The target was an IraD/Gp25-like domain-containing protein, possibly represented by a single domain.

Target sequence: MSASLYDILYGYFESGIAIEDVSEKEQTVISVMDNIERILNSRAGAIMHLPDYGLPDMSTIFQALPSSAYVLMRAIEQTLLTYEPRLHAININIDEKNNDSMVLAYEMTCYFKEGGLVRYGTYFMPDGKARLKYTRKTHKL

Starting nanobody, numbered sequentially along the chain: QVQLVESGGALVQPGGSLRLSCAASGFTVSNAVMRWYRQAPGKEREWVAGMSVGGGTASYEDSVKGRFTISRDDARNTVYLQMNSLKPEDTAVYYCNVPTEDEYWGQGTQVTVSS

Predicted starting complex, target first:
Amino acid sequence: MSASLYDILYGYFESGIAIEDVSEKEQTVISVMDNIERILNSRAGAIMHLPDYGLPDMSTIFQALPSSAYVLMRAIEQTLLTYEPRLHAININIDEKNNDSMVLAYEMTCYFKEGGLVRYGTYFMPDGKARLKYTRKTHKL
Amino acid sequence: QVQLVESGGALVQPGGSLRLSCAASGFTVSNAVMRWYRQAPGKEREWVAGMSVGGGTASYEDSVKGRFTISRDDARNTVYLQMNSLKPEDTAVYYCNVPTEDEYWGQGTQVTVSS
């Protein structure tokens, strides 16, 4: 049984762990992860002044799998590069290992302007909720 | 193993042009995200330009957009930064960078824009 993204985030911040107990680089990784999760849980058109903030309707995506997985990848790339300014490039691959249940899974390699890269596990649940997972073995900052 | 060697830095007049080269060995440039950074004396190193895997997308820092162009020559395994309309504020050491399993930097090449 693996920990959820909420458990990982809760252990770093919500469980009373002070920010100074997490390295400055790891703080940046978590901060970017939080912002990405926020963006991917928003829907395009919901914010009047930011009409392209977020993703298209997820029920339509799930109804049109597997081809819609590639449409979603392009939408993710576009909205994240617009609204997460610490990144300059993203490479997204379907995570076939974790794509065998009711979960649409990607691996996102995010290239930071400050240097390095981070790989985030990115999972869309059947209700359309996005969850991100980060581990130290996928961190290259 | 992985090596990046920058060249082409020079002293140029404002408004002039330079092309920087980054010769790569130990990996294939088309399989990696390739980046240019610069560092002026007394300042933090800053990102200048990046090129996605396969060269499909180039991105630029706002102050160089429209003046600088990142490109590559896969046959020579080399990445370029074409710098046009150079300004004194572009004076810096320019570094090539590849973020693989380990992050690699070149030694840098000095660009000086001065009358």

All structures and binding outcomes described here were predicted by computation, and none was measured.

## Round 1: Arg35→Met

The mutation Arg35→Met, in the binder's CDR1, greatly reduced predicted binding relative to the starting design, which served as the template. Arginine had hydrogen-bonded to the target's His88 and to the backbone of Phe112 and Gly116, while lying against His88 and Gly115. The variant could not be placed reliably on the target. Methionine keeps much of the length of arginine but has no side-chain hydrogen-bond donors, so the loss of this polar network was the likely cause.

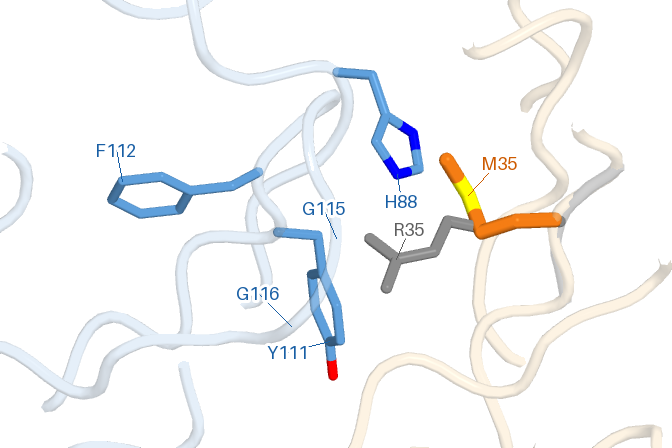
Arg35→Met overlaid on the template's pose, with the old side chain gray, the new one orange, and target residues including His88, Phe112 and Gly116 blue. In every panel, a dashed line is a polar contact in that particular model; the text follows the consensus of the predictions, so the two can differ.

## Round 2: Gly50→Ser

Predicted binding fell sharply with Gly50→Ser in CDR2. The binder's glycine had only grazed the target's His88, and no dependable complex emerged with serine. Such a faint contact explained little by itself, but the position may have lacked room for any side chain.

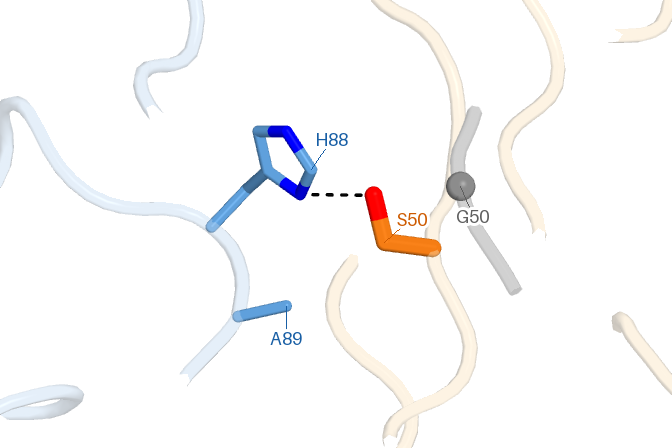
Gly50→Ser beside target residues His88 and Ala89.

## Round 3: Ser59→Arg

Ser59→Arg, also in CDR2, strongly reduced predicted binding. Serine had made marginal contact with the target's His88, whereas the arginine variant had no well-defined binding mode. The contacts did not account for so large an effect, and the template was retained.

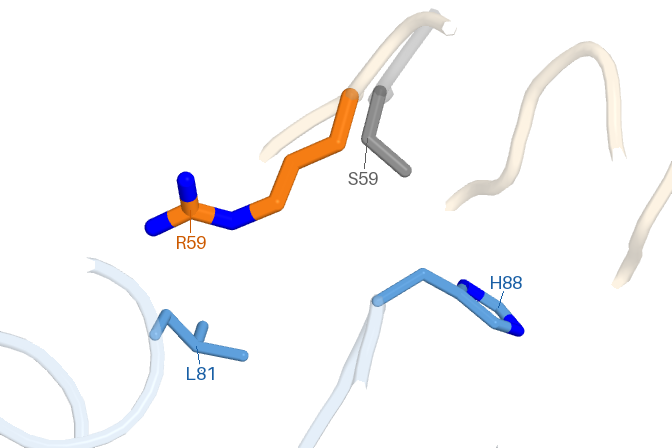
Ser59→Arg with the target's Leu81 and His88.

## Round 4: Val33→Leu

With Val33→Leu in CDR1, predicted binding was much reduced. Valine had rested against the target's Tyr111, but the placement of the leucine variant was uncertain. Since both residues are hydrophobic, shape was the more probable problem: leucine reaches farther and branches one carbon later.

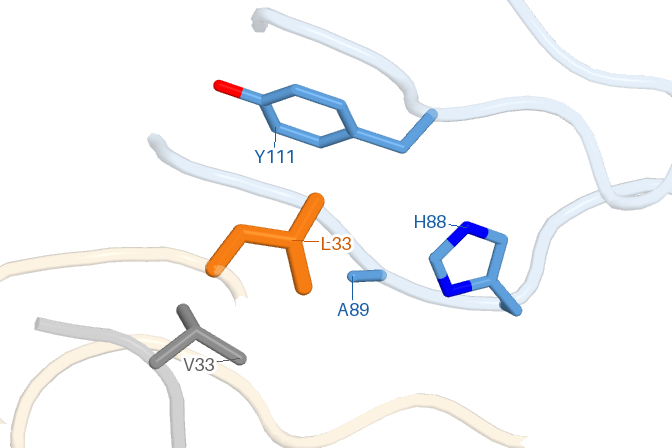
Val33→Leu near His88, Ala89 and Tyr111 of the target.

## Round 5: Val33→Gln

Val33→Gln likewise caused a large reduction in predicted binding. Valine's nonpolar contact with the target's Tyr111 gave way to a complex that could not be modelled with confidence. Glutamine is more flexible and polar than leucine, but both are longer than valine, which suggested limited space.

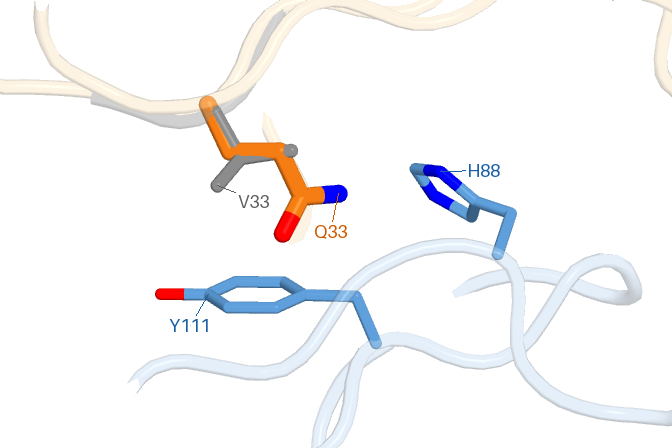
Val33→Gln superimposed on the template's pose, with target residues His88 and Tyr111.

## Round 6: Glu101→Arg

In CDR3, the charge reversal Glu101→Arg reduced predicted binding severely. Glutamate had hydrogen-bonded through its backbone to the target's Lys140, and the variant yielded no trustworthy pose. A backbone bond need not depend on the side chain, so the cause may instead have been the loss of a favorable negative charge near a basic part of the target.

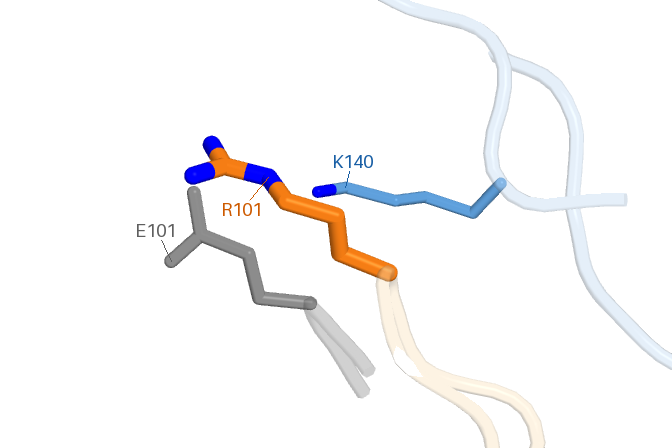
Glu101→Arg laid onto the template's pose next to the target's Lys140.

## Round 7: Val33→Phe

Predicted binding was far lower after Val33→Phe. An aromatic ring could in principle have stacked on the target's Tyr111, where valine had packed, but no convincing arrangement was found. Aliphatic, polar and aromatic replacements had now behaved alike, pointing to their greater size as the shared liability. Val33 stayed in the template.

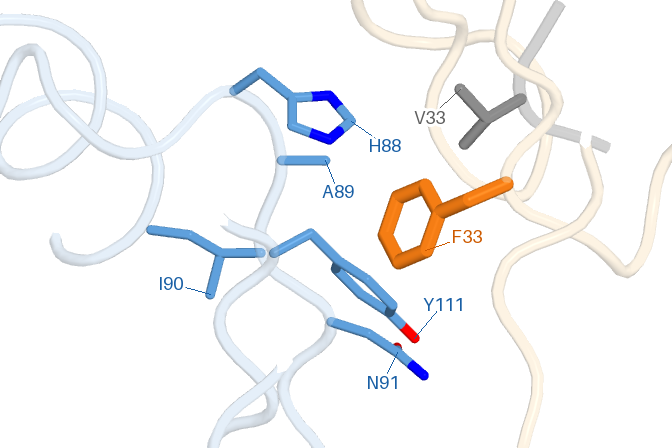
Val33→Phe among target residues His88, Ala89, Ile90, Asn91 and Tyr111.

## Round 8: Glu103→Gln

The CDR3 mutation Glu103→Gln improved predicted binding, and the variant became the template. Glutamate had packed against the target's Gly115 and hydrogen-bonded to the backbone of Gly116, whereas glutamine simply lay against Gly116. The binder's Arg35 also adjusted, gaining a hydrogen bond to the Gly115 backbone while losing its packing on that residue and its bond to Gly116.

These exchanges did not clearly explain the gain. One possibility was that a neutral amide of nearly the same shape cost less to shield from water than a carboxylate, beside glycines that offer no compensating charge.

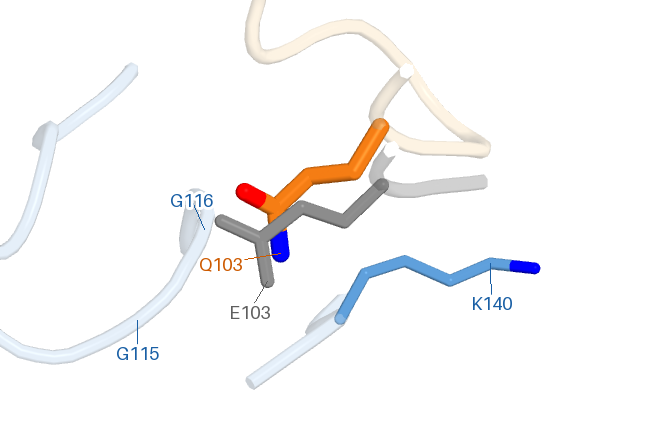
Glu103→Gln with Gly115, Gly116 and Lys140 of the target.

## Round 9: Ser59→Arg

Introduced into the Gln103 template, Ser59→Arg again reduced predicted binding by a wide margin. Serine still only brushed the target's His88, and the arginine variant was again without a reliable pose. The change in CDR3 had not made this mutation tolerable, though the reason remained unclear.

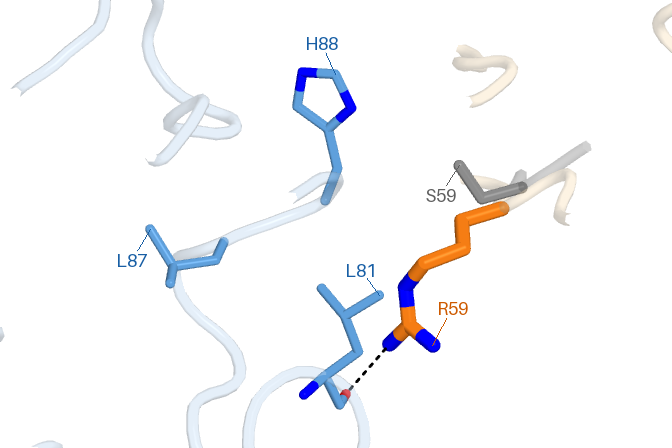
Ser59→Arg alongside target residues Leu81, Leu87 and His88.

## Round 10: Glu101→Tyr

Glu101→Tyr led to a steep reduction in predicted binding. In the current template, glutamate formed a salt bridge with the target's Arg119; with tyrosine, the binding mode was unresolved. Because a neutral aromatic residue and a positive one had both fared badly here, loss of the carboxylate was a simpler explanation than charge repulsion alone.

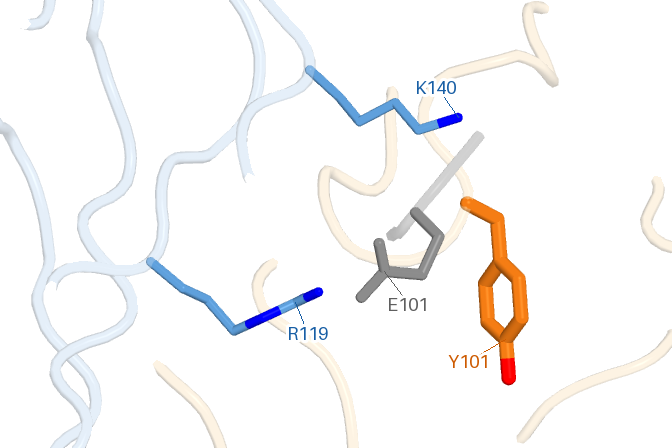
Glu101→Tyr placed on the template's pose, with the target's Arg119 and Lys140.

## Round 11: Ser59→Glu

Predicted binding was greatly reduced by Ser59→Glu. The serine's slight contact with the target's His88 was lost to a model too uncertain to interpret. Both a positive and a negative residue had been unfavorable in this template, so the sign of the charge was unlikely to be the explanation.

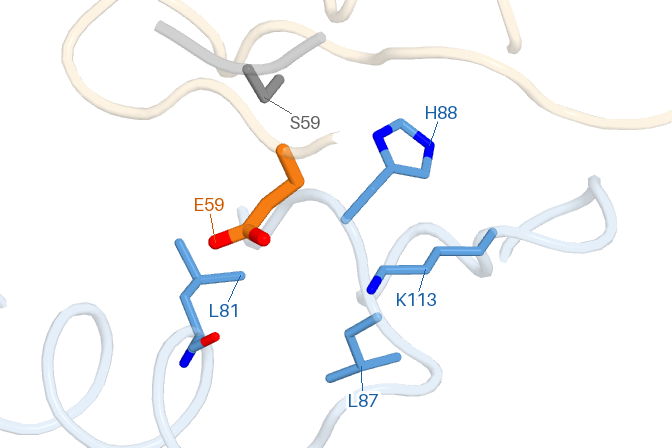
Ser59→Glu near the target's Leu81, Leu87, His88 and Lys113.

## Round 12: Val53→Ile

Val53→Ile, in CDR2, improved predicted binding and was carried forward with Gln103. Valine had made no persistent contact with the target, while isoleucine just reached Asn91 and Tyr111. The mutation added one carbon and preserved the branching close to the backbone. It may therefore have extended the packing around Tyr111 without disturbing the loop, although the new contacts were light.

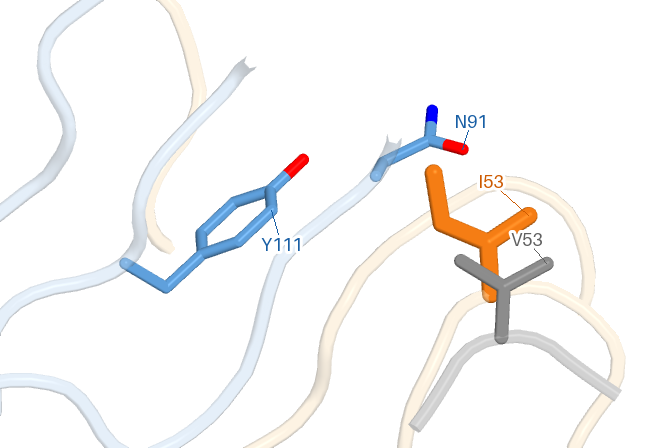
Val53→Ile with target residues Asn91 and Tyr111.

## Round 13: Gly50→Thr

A large reduction in predicted binding followed Gly50→Thr. Glycine had remained just within reach of the target's His88, and the threonine variant could not be positioned with any certainty. Together with the serine result, this suggested that even a small side chain crowded the approach to His88, or that the binder needed glycine's backbone freedom here.

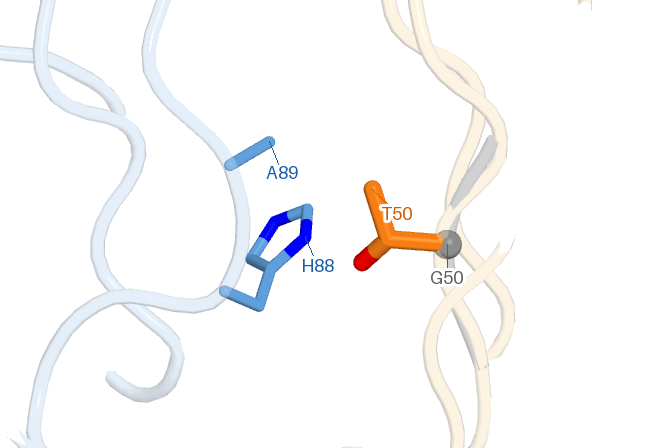
Gly50→Thr overlaid on the template's pose beside the target's His88 and Ala89.

## Round 14: Ser59→Arg

In the template carrying Ile53 and Gln103, Ser59→Arg left predicted binding essentially unchanged, and serine was kept. By this stage serine was hydrogen-bonded to the backbone of the target's His88. Arginine gave up that bond but packed against Leu81 and His88, which plausibly amounted to an even trade.

The same mutation had been very damaging in round 9, when the template differed only at position 53. Isoleucine there may have steadied the modelled complex enough to accommodate arginine, an indication that the effect of a mutation can depend on its background.

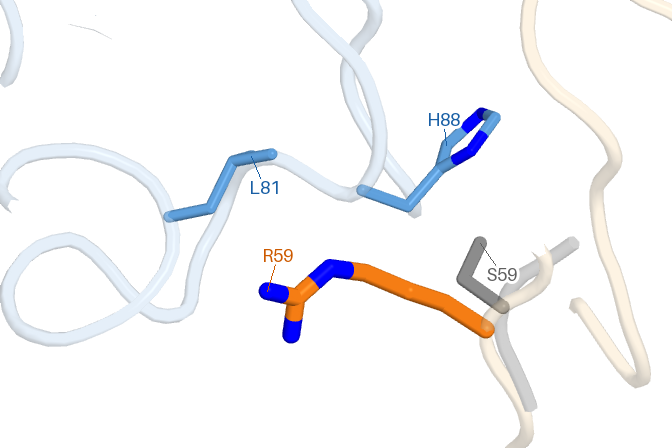
Ser59→Arg shown with Leu81 and His88 of the target.

## Round 15: Pro99→Gln

Predicted binding improved with Pro99→Gln in CDR3, and this variant became the new template. Proline had packed against the target's Tyr111 and Gly116. Glutamine retained both contacts, reached Leu117 and added a hydrogen bond to the Gly116 backbone.

Elsewhere in the binder, Arg35 recovered its packing on Gly115 and its bond to the Gly116 backbone. Its bond to the Gly115 backbone was lost, but the framework residue Tyr37 gained one. Glycines leave the main chain accessible, and glutamine probably suited this surface because it could both pack along it and hydrogen-bond to it, which proline had not done.

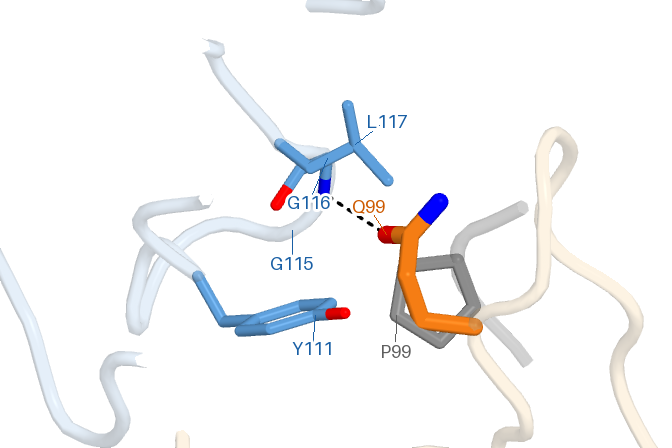
Pro99→Gln against target residues Tyr111, Gly115, Gly116 and Leu117.

## Round 16: Gln99→Arg

Gln99→Arg sharply reduced predicted binding. In place of glutamine's packing on the target's Tyr111, Gly116 and Leu117 and its bond to Gly116, there was no credible complex. Arginine can also donate hydrogen bonds, but it may have been too long for the site, or its charge unwelcome near the binder's own Arg35.

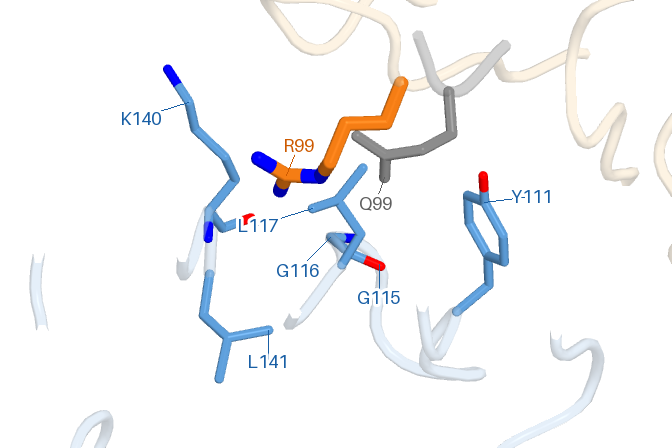
Gln99→Arg laid onto the template's pose, with target residues including Tyr111, Gly116, Leu117 and Lys140.

## Round 17: Gln99→Ala

Shortening the side chain through Gln99→Ala also greatly reduced predicted binding. Alanine scarcely reached the target's Tyr111, Gly116 and Leu117, and glutamine's hydrogen bond disappeared. The binder's Arg35 lost its packing on Gly115, and Tyr37 its bond to that residue's backbone. A new bond from the binder's Gln103 to the Gly116 backbone evidently did not compensate. Position 99 thus appeared to need enough bulk to fill the site, as proline and glutamine had provided.

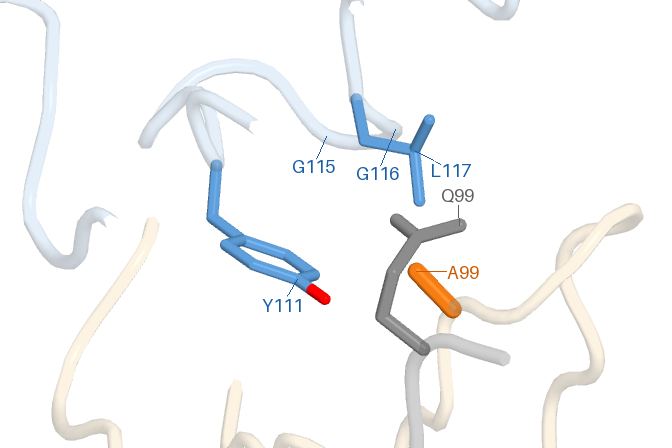
Gln99→Ala with the target's Tyr111, Gly115, Gly116 and Leu117.

## Round 18: Gln103→Leu

Gln103→Leu reduced predicted binding, and the template was left as it stood. Glutamine had lain against both Gly115 and Gly116 of the target, whereas leucine contacted only Gly115. Removing glutamate's charge was therefore unlikely to be the whole benefit of round 8. A neutral but polar side chain seemed to match this exposed backbone better than a branched hydrocarbon.

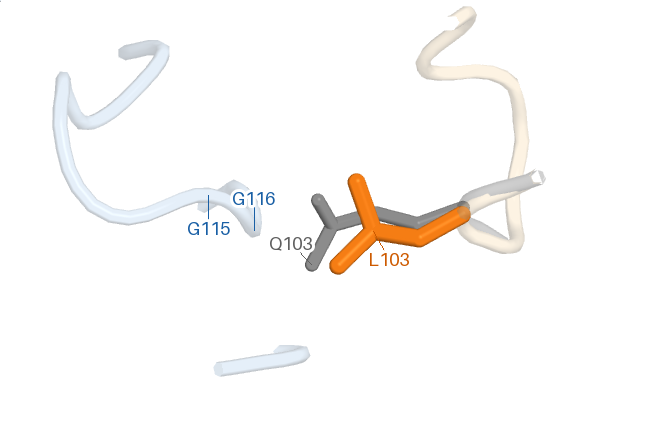
Gln103→Leu beside Gly115 and Gly116 of the target.

## The final design

The best design overall combined Val53→Ile, Pro99→Gln and Glu103→Gln. Its predicted binding was greatly improved over that of the starting nanobody, and its interface was modelled with confidence.

Final sequence: QVQLVESGGALVQPGGSLRLSCAASGFTVSNAVMRWYRQAPGKEREWVAGMSIGGGTASYEDSVKGRFTISRDDARNTVYLQMNSLKPEDTAVYYCNVQTEDQYWGQGTQVTVSS

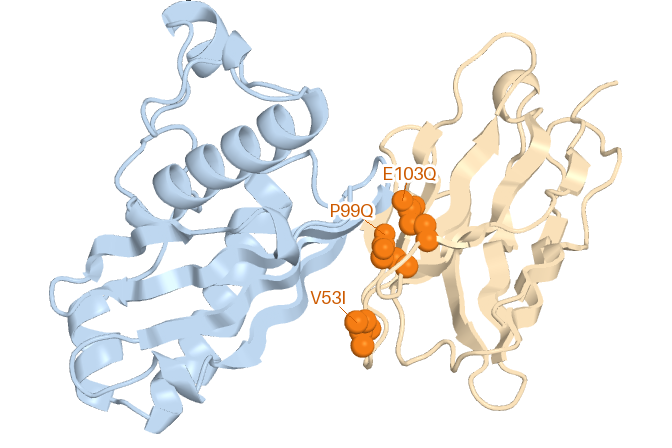
The whole final complex, with the target pale blue, the binder pale orange and the side chains that differ from the start as orange spheres.

The predictions favored a binder that hydrogen-bonded to the target's backbone between Phe112 and Gly116 while packing around His88 and Tyr111. The binder's Arg35 was central, linking His88 to the backbone of Phe112 and Gly116. In the framework, Tyr37 bonded to the backbone of Lys113 and Gly115, and Trp47 lay against His88 and Lys113, although neither was tested by mutation. In CDR3, neutral, polar glutamines were preferred at positions 99 and 103, along with an acidic residue at 101 to pair with the target's Arg119. Near Tyr111, the models favored a compact valine at binder position 33 and isoleucine at 53. Near His88, they favored glycine at 50, with serine the safest choice at 59.

On the same predicted evidence, the changes to avoid were enlarging position 33 or 50, removing the arginine at 35 or the carboxylate at 101, placing alanine or arginine at 99, and putting leucine at 103. Long, charged residues at 59 were at best neutral, and then only for arginine once Ile53 was present.